Scientist: The target is a bacterial arginine repressor, and the binder is a nanobody, numbered sequentially rather than by an antibody scheme.

The target sequence is: MARLGRSTTPHVGHAWRAPLDEGEPVTKSQRQHRVSEIIEAEVVSTAAQIVTHLKKDGIAATQATVTRDLQEIGAVKSRDDDGHRRFKLPEQPSRGSAPLDHLRRMMGEWAVAIDNAGHLVVIRTPPGCAHVVASALDRSSLQGVLGTVAGDDTILVIAKENYGGTTLRDDLCRLSGLEISVKGKK

The starting nanobody is: QVQLVESGGGVVQPGRSLRLSCAASGFTLSTSNMGWYRQAPGKQRELVAYIFVLVNEKSYADSVKGRFTISRDNSKNTMYLQMNSLKPEDTAVYYCARKDPRDPDGGYWGQGTQVTVSS

Predicted structure:
């Protein structure tokens, strides 16, 4: 059965894992990840509301379980810009924090080229260096990043729709000191 | 629809200040990379100042560093350019622009506002 955090990309000689489907139990990590997505996307202020959202996703959980999940992921109640009290995750430190400074250094040292197609941003690195940059990206917690996939010399960074791939590319270029791609322009 | 409306241009003497405004509608300012560009007669349009929203950085053309300040007020969905110590070479039509989130070669432009610096 699937285990959160134990789902690995197959490599030569390893067994394939079936994807989760409707009706299979989810792991604690998978449930907590979904809880974090719910509180970021929806105005919710009670564990009961989160249980309702999880049920729509096929995830069974009690209010007690969700309350513990909220505590473990560090969720807090605060007012949003519209005055509604809601669960939120604490924001990352401001620009200039240690994770962003590290990303700047890794991008500056290893990023060779950055471009995008729609929401998909592609970073090129020297052979064997993609994982260093991808790790720095993951730790930076940039708001506009939906996720990353790293190969050996290439990183795919997926932009969130409210920001878009051009915004993400341009900001990553700014961090790396690379000029924006001139193909088809300039 | 995306609209950008510049205001605040005019004729001023060298050394004086102006503040340009860019009222934005049809999108959220806080999630968009935006900037000010200018085009002097007979010259290509050039970047003056830019905001990178994900990394929270600002960039300026060398010719305006220390004199111009880009800013925004998200509650008014408005971007500003404070232009101090204006020089005759700052004379241009000033445009605010939003980078197209889907097309790296595209953007949304305002109609522009004229700034003229002369004695």
């Amino acid at each position: 059965m699937a285990r959160l955090g134990r789902s690995t990309t197959p490599h030569v000689g390893h067994a394939w894992r079936a994807p989760l489907d409707e009706g299979e139990p989810v792991t604690k990590s998978q449930r907590q990840h979904r809880v974090s997505e719910i509180i970021e996307a929806e105005v919710v202020s009670t564990a009961a509301q989160i249980v309702t959202h999880l049920k729509k996703d096929g995830i069974a959980a009690t209010q007690a379980t969700v309350t513990r999940d909220l505590q473990e992921i560090g969720a807090v109640k605060s007012r949003d810009d519209d005055g509604h009290r809601r669960f939120k995750l604490p924001e990352q430190p401001s620009r200039g924090s240690a994770p962003l400074d590290h990303l700047r250094r890794m991008m500056g040292e290893w990023a060779v080229a950055i471009d995008n197609a729609g929401h998909l941003v592609v970073i090129r690195t020297p052979p064997g260096c993609a994982h260093v940059v991808a790790s720095a990206l993951d730790r930076s917690s940039l708001q506009g990043v939906l996720g990353t996939v790293a190969g050996d010399d290439t990183i795919l960074v997926i932009a969130k729709e409210n920001y878009g791939g051009t915004t993400l590319r341009d900001d990553l270029c700014r961090l790396s000191g690379l000029e924006i791609s001139v193909k088809g322009k300039k | 629809q995306v609209q950008l409306v510049e205001s605040g241009g005019g004729v001023v003497q060298p050394g004086r200040s102006l503040r340009l405004s860019c009222a934005a509608s049809g999108f959220t300012l806080s999630t968009s990379n935006m900037g000010w560009y200018r085009q002097a007669p007979g010259k290509q349009r050039e970047l003056v100042a830019y905001i990178f929203v994900l990394v929270n950085e600002k960039s300026y053309a060398d010719s305006v560093k220390g004199r111009f300040t880009i800013s925004r007020d998200n509650s008014k969905n408005t971007m500003y350019l404070q232009m101090n110590s204006l020089k005759p070479e700052d004379t241009a039509v000033y445009y605010c622009a939003r980078k197209d989130p889907r097309d790296p070669d595209g953007g949304y432009w305002g109609q522009g506002t004229q700034v003229t610096v002369s004695s």

Where do they meet?

Colleague: Mainly on a target helix bearing Asp170, Asp171 and Arg174, and the preceding loop around Tyr163. The nanobody's CDR2 supplies most of the contact. All structures and binding outcomes here are computed, and none comes from an experiment.

Scientist: Binder Asn56, in CDR2, has no lasting contact with the target. What does N56D do?

Colleague: The variant is predicted to bind far more weakly, with no reliable pose. The added negative charge may be unwelcome near an acidic helix, but the contacts don't explain it.

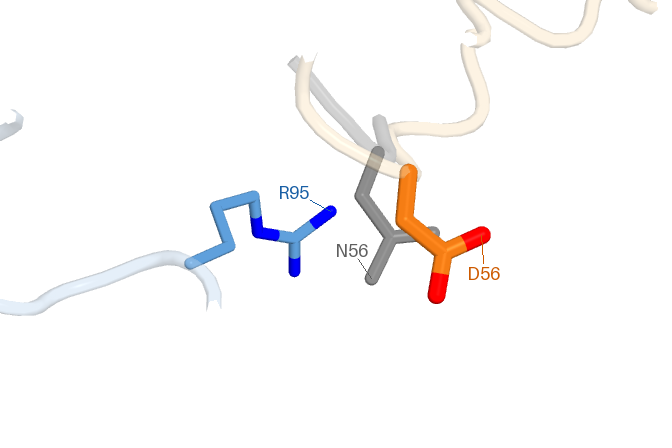
N56D overlaid on the earlier pose near target Arg95, with the old side chain gray, the new one orange and target residues blue. Here and below, any dashes link polar atoms that lie close in one sampled model; a bond that most other predictions lack is treated as absent in the text.

Scientist: And L54V? Binder Leu54 rests against target Gly144, Tyr163, Thr167, Leu168 and Asp171, and its backbone hydrogen-bonds to Asp171.

Colleague: The modelled interaction gets stronger, making this the best design so far. Val54 keeps the backbone bond and trades target Gly144 and Thr167 for Leu142. A shorter hydrophobic side chain probably fits this patch more comfortably.

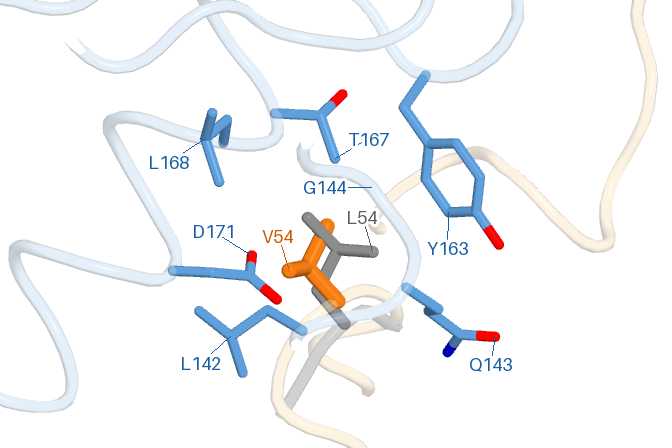
L54V among target Leu142, Gly144, Tyr163, Thr167, Leu168 and Asp171.

Scientist: With Val54 in place, what about E57Y? Binder Glu57 forms salt bridges with target Arg104 and Arg174.

Colleague: That is predicted to impair binding severely, and the nanobody's placement becomes uncertain. Neutral tyrosine cannot balance those arginines, which likely accounts for the loss.

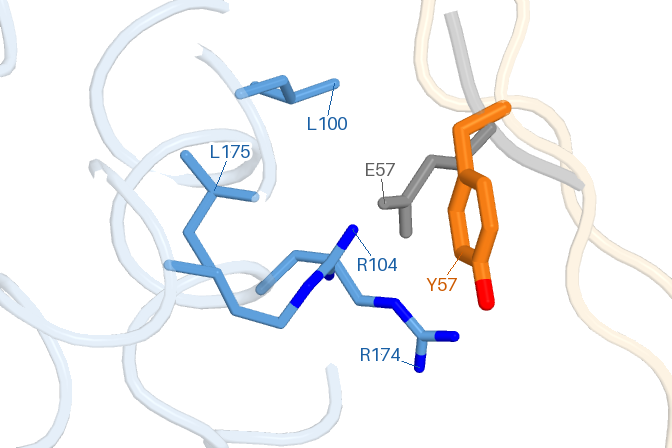
E57Y superimposed on the earlier pose beside target Arg104 and Arg174.

Scientist: Binder Val55 touches target Asp171 and Leu175, with a backbone hydrogen bond to Asp171. How does V55E fare?

Colleague: It is computed to be highly unfavorable, and no trustworthy pose emerges. A carboxylate would presumably repel the aspartate and make a poor neighbor for the leucine.

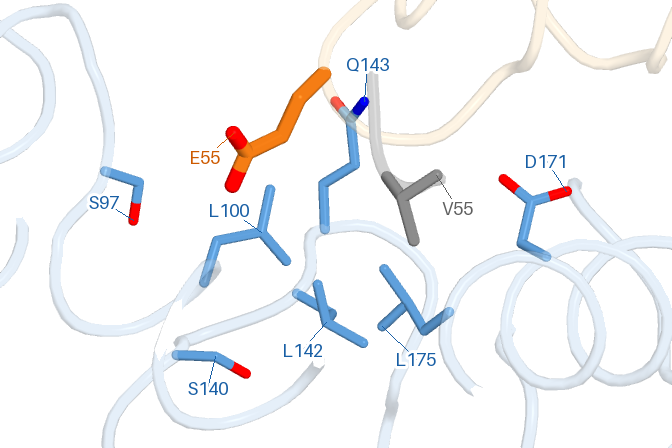
V55E placed on the earlier pose, with target Leu100, Leu142, Asp171 and Leu175.

Scientist: In CDR1, Asn33 hydrogen-bonds to target Asp171. What happens with N33L?

Colleague: Predicted binding is much weaker, with no dependable arrangement of the complex. Leucine is similar in size, but its side chain cannot donate a hydrogen bond, so the aspartate probably loses a needed partner.

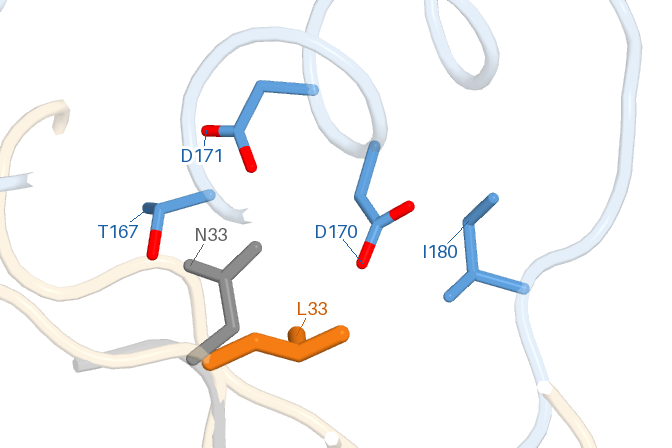
N33L overlaid on the earlier pose near target Thr167, Asp170 and Asp171.

Scientist: Binder Phe52 lies against target Asp171, Arg174 and Ile180. What about F52W?

Colleague: The modelled interaction gets weaker. Trp52 touches target Asp170 instead of Ile180, and the pose moves. Binder Arg102 replaces Lys99 in a salt bridge to Asp170, while binder Asp100 comes close to that like charge. Binder Ser59 gains a hydrogen bond to Arg174, but Pro101 loses its backbone bond to target Thr166. The larger ring may force this reseating.

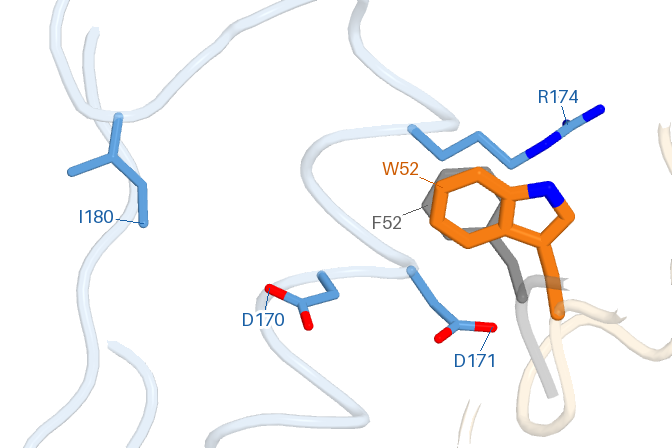
F52W with target Asp170, Asp171, Arg174 and Ile180.

Scientist: And F52T, replacing the same ring on the target helix with threonine?

Colleague: That swap is predicted to be strongly deleterious, leaving the pose unresolved. A small polar side chain probably cannot cover the surface that the ring covers.

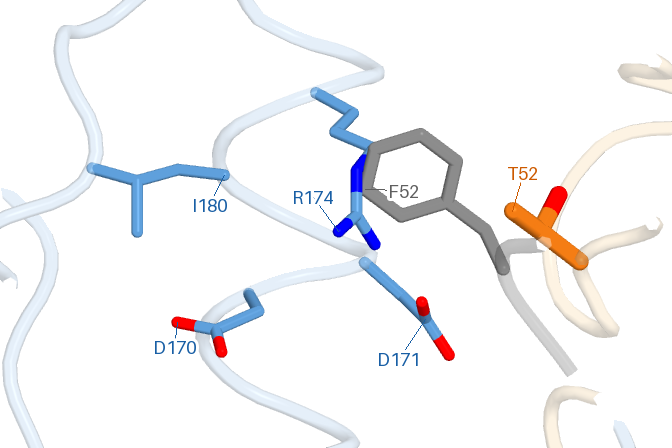
F52T beside target Asp170, Asp171, Arg174 and Ile180.

Scientist: Binder Val53 leans on target Tyr163, and its backbone bonds to Gln143 and Asp171. What does V53R do?

Colleague: Binding is expected to be far weaker, and there is no credible pose to inspect. Long, charged arginine may be hard to accommodate where the backbone approaches the target so closely.

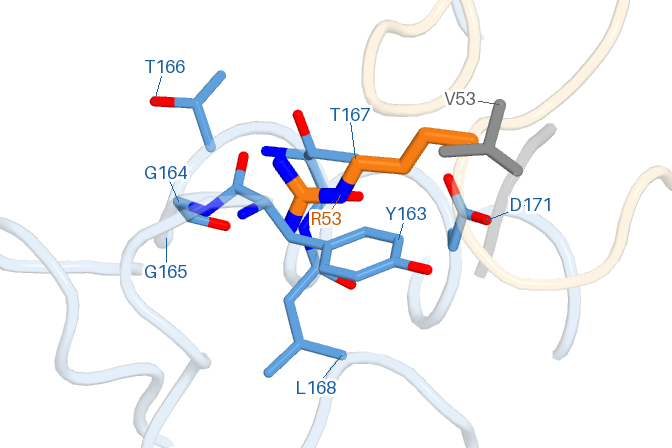
V53R set on the earlier pose among target Tyr163, Thr167, Leu168 and Asp171.

Scientist: What about V55T, at the binder valine touching target Asp171 and Leu175?

Colleague: It is computed to be unfavorable. In a shifted pose, Thr55 touches target Leu100 and Leu175 but loses the backbone bond to Asp171. Binder Val54 gains a backbone bond to Gln143 while leaving Tyr163, and CDR3 loses its links to Asp170 and Thr166. Threonine has nearly valine's shape, so this and V55E suggest a preference for nonpolar side chains.

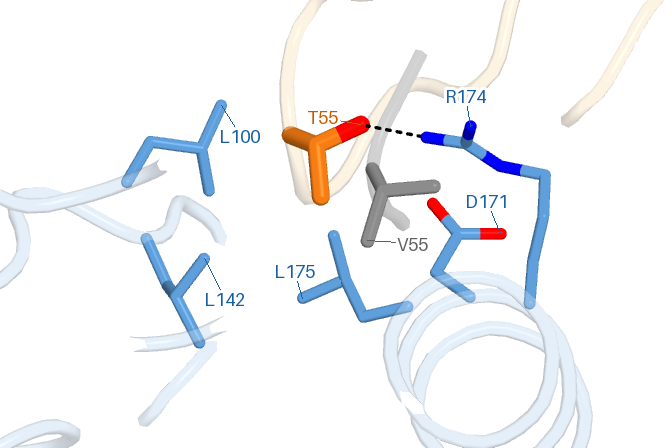
V55T with target Leu100, Asp171 and Leu175.

Scientist: F52Y adds a hydroxyl to the binder ring contacting target Asp171, Arg174 and Ile180. What follows?

Colleague: The variant is predicted to bind much more weakly. Tyr52 keeps Asp171 and Arg174 but loses Ile180. The nanobody shifts, breaking its Val53 backbone bond to Asp171 and those same CDR3 links. Perhaps the hydroxyl has no room in the original pose.

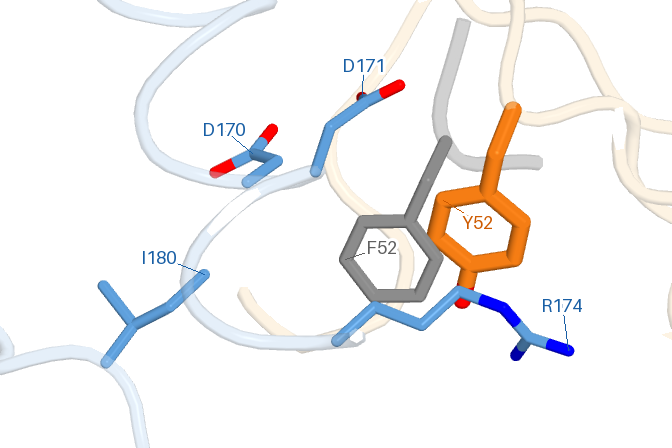
F52Y near target Asp171, Arg174 and Ile180.

Scientist: In CDR3, Arg102 only grazes target Thr166. How does R102Y do?

Colleague: It is predicted to improve binding, and joins L54V in the best design so far. The pose changes, with Tyr102 against target Asp170, Cys173 and Ile180. Binder Asp100 pairs with target Arg169, though it also nears Asp170, while binder Lys99 and Pro101 lose their salt bridge and hydrogen bond. The new aromatic packing plausibly outweighs those costs.

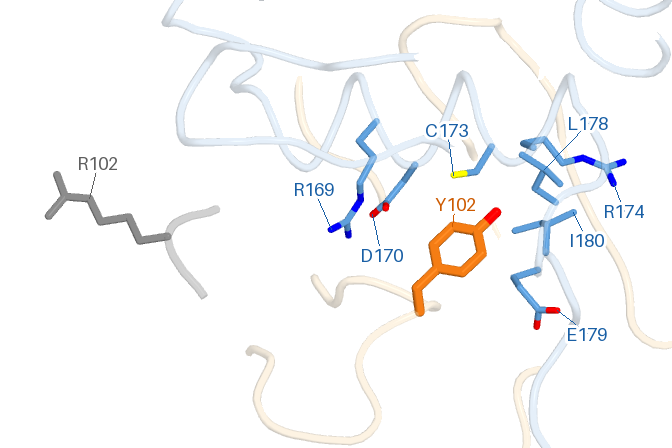
R102Y, with the old binder laid onto the new pose, beside target Asp170, Cys173 and Ile180.

Scientist: Binder Phe52 now rests on target Asp170, Asp171 and Arg174. What about F52R?

Colleague: The modelled interaction weakens sharply, and no convincing pose remains. Arginine could in principle pair with the aspartates, but it sacrifices the ring and may repel Arg174.

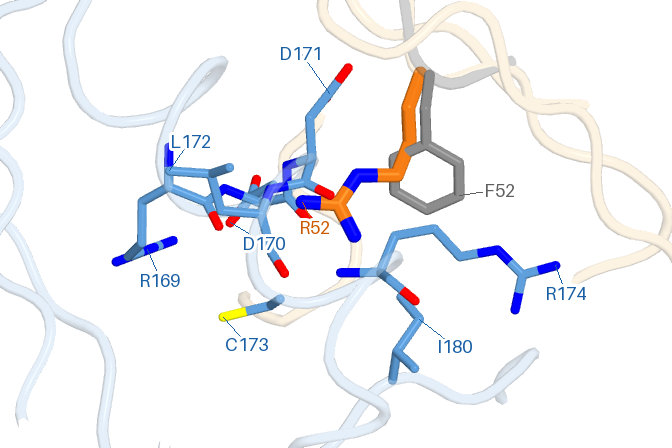
F52R overlaid on the earlier pose at target Asp170, Asp171 and Arg174.

Scientist: Binder Thr31, in CDR1, touches target Asn162 and Tyr163 and hydrogen-bonds to the Asn162 backbone. And T31V?

Colleague: The swap is predicted to be neutral, so Thr31 stays. Valine keeps the packing without the hydrogen bond, suggesting that the bond adds little.

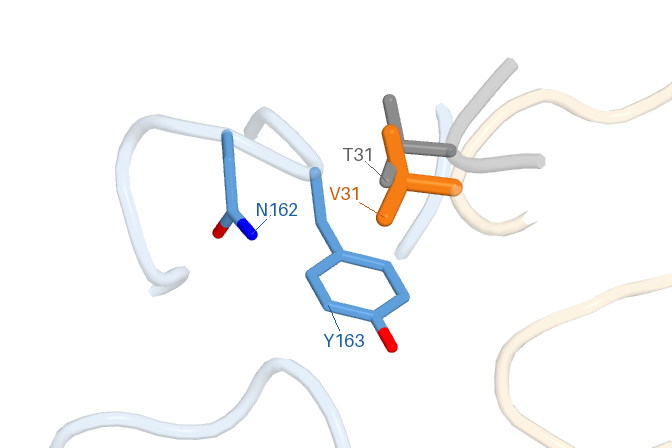
T31V beside target Asn162 and Tyr163.

Scientist: Gly107, in CDR3, makes no consistent target contact. What does G107Y do?

Colleague: This variant is predicted to bind more tightly and becomes the best design so far. Tyr107 hydrogen-bonds to the backbone of target Ser181 and Val182 and lies along Val182, Lys183 and Gly184. As the pose adjusts, framework Tyr37 meets Val182, and binder Lys99 regains target Thr166 and Asp170. Binder Asp100 leaves Arg169 and Asp170, and Tyr102 also leaves Asp170. The new tyrosine probably helps hold the target's C-terminal tail, which glycine has no side chain to reach.

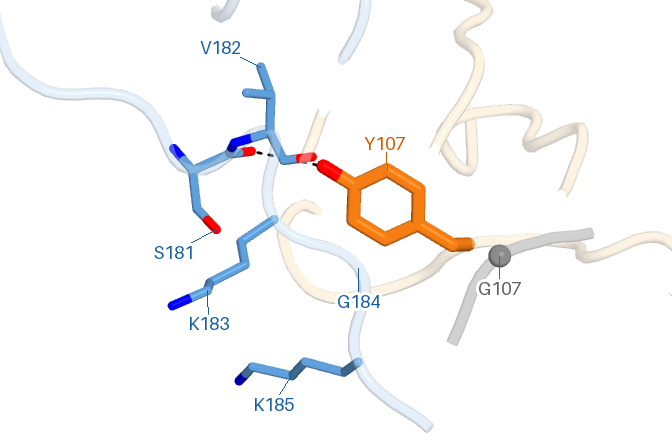
G107Y along target Ser181, Val182, Lys183 and Gly184.

Scientist: In that design, binder Phe52 contacts target Asp170, Asp171, Arg174 and Ile180. How does F52M fare?

Colleague: It is computed to be very unfavorable, with no well-defined pose. Methionine is hydrophobic but flexible, so the ring's flat, rigid shape seems to matter.

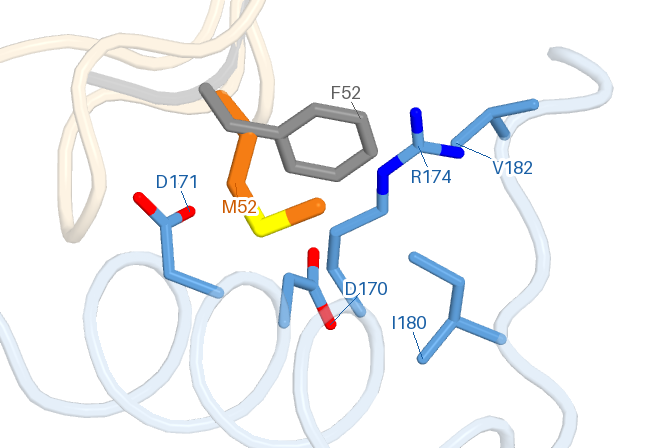
F52M among target Asp170, Asp171, Arg174 and Ile180.

Scientist: And T31S, at the binder threonine against target Asn162 and Tyr163?

Colleague: Predicted binding is essentially unchanged, and the swap is not kept. Serine preserves the packing and hydrogen bond, while binder Val53 gains a backbone bond to target Gln143. Threonine's methyl group appears dispensable.

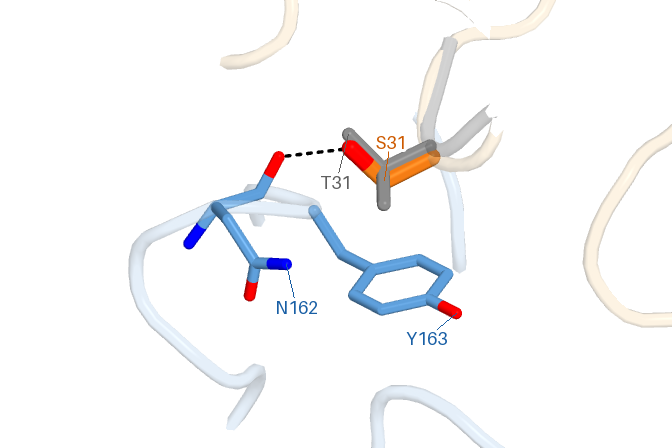
T31S next to target Asn162 and Tyr163.

Scientist: Which design is best overall?

Colleague: L54V+R102Y+G107Y, which is predicted to bind far more tightly than the start. Its interface is modelled with confidence. Here binder Tyr102 sits against target Gly118, His119 and Gly164 and hydrogen-bonds to Glu161 and Thr166, so its partners depend on the pose.

Its sequence is: QVQLVESGGGVVQPGRSLRLSCAASGFTLSTSNMGWYRQAPGKQRELVAYIFVVVNEKSYADSVKGRFTISRDNSKNTMYLQMNSLKPEDTAVYYCARKDPYDPDGYYWGQGTQVTVSS

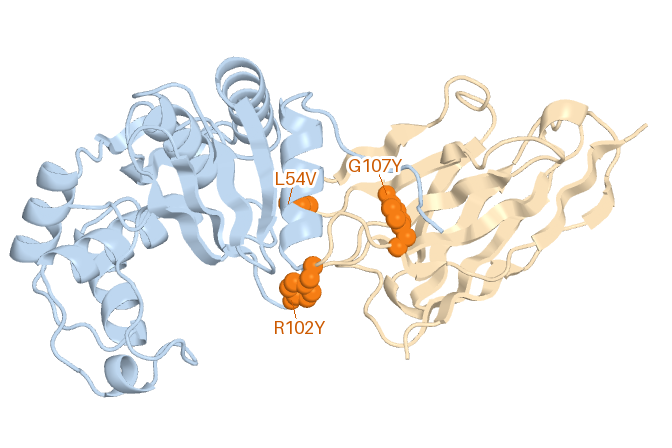
The whole final complex, with the target pale blue, the binder pale orange and the side chains of L54V+R102Y+G107Y as orange spheres.

Scientist: So what does this target want from a binder?

Colleague: The predictions favor surrounding target Asp171 with hydrogen bonds from binder Asn33 and the backbone of positions 53 to 55, where compact, nonpolar valines suit the surface. They favor phenylalanine at binder position 52 over every replacement tried, and Glu57 opposite target Arg104 and Arg174. In CDR3, Lys99 pairs with target Asp170, while tyrosines at 102 and 107 extend the interface to nearby loops and the tail. Binder position 31 accepts threonine, serine or valine.

The changes to avoid in the binder, by these predictions, are adding the tested charges at 53, 55 or 56, making 55 polar, altering the ring at 52, and removing the polar partners that Asn33 and Glu57 offer the target.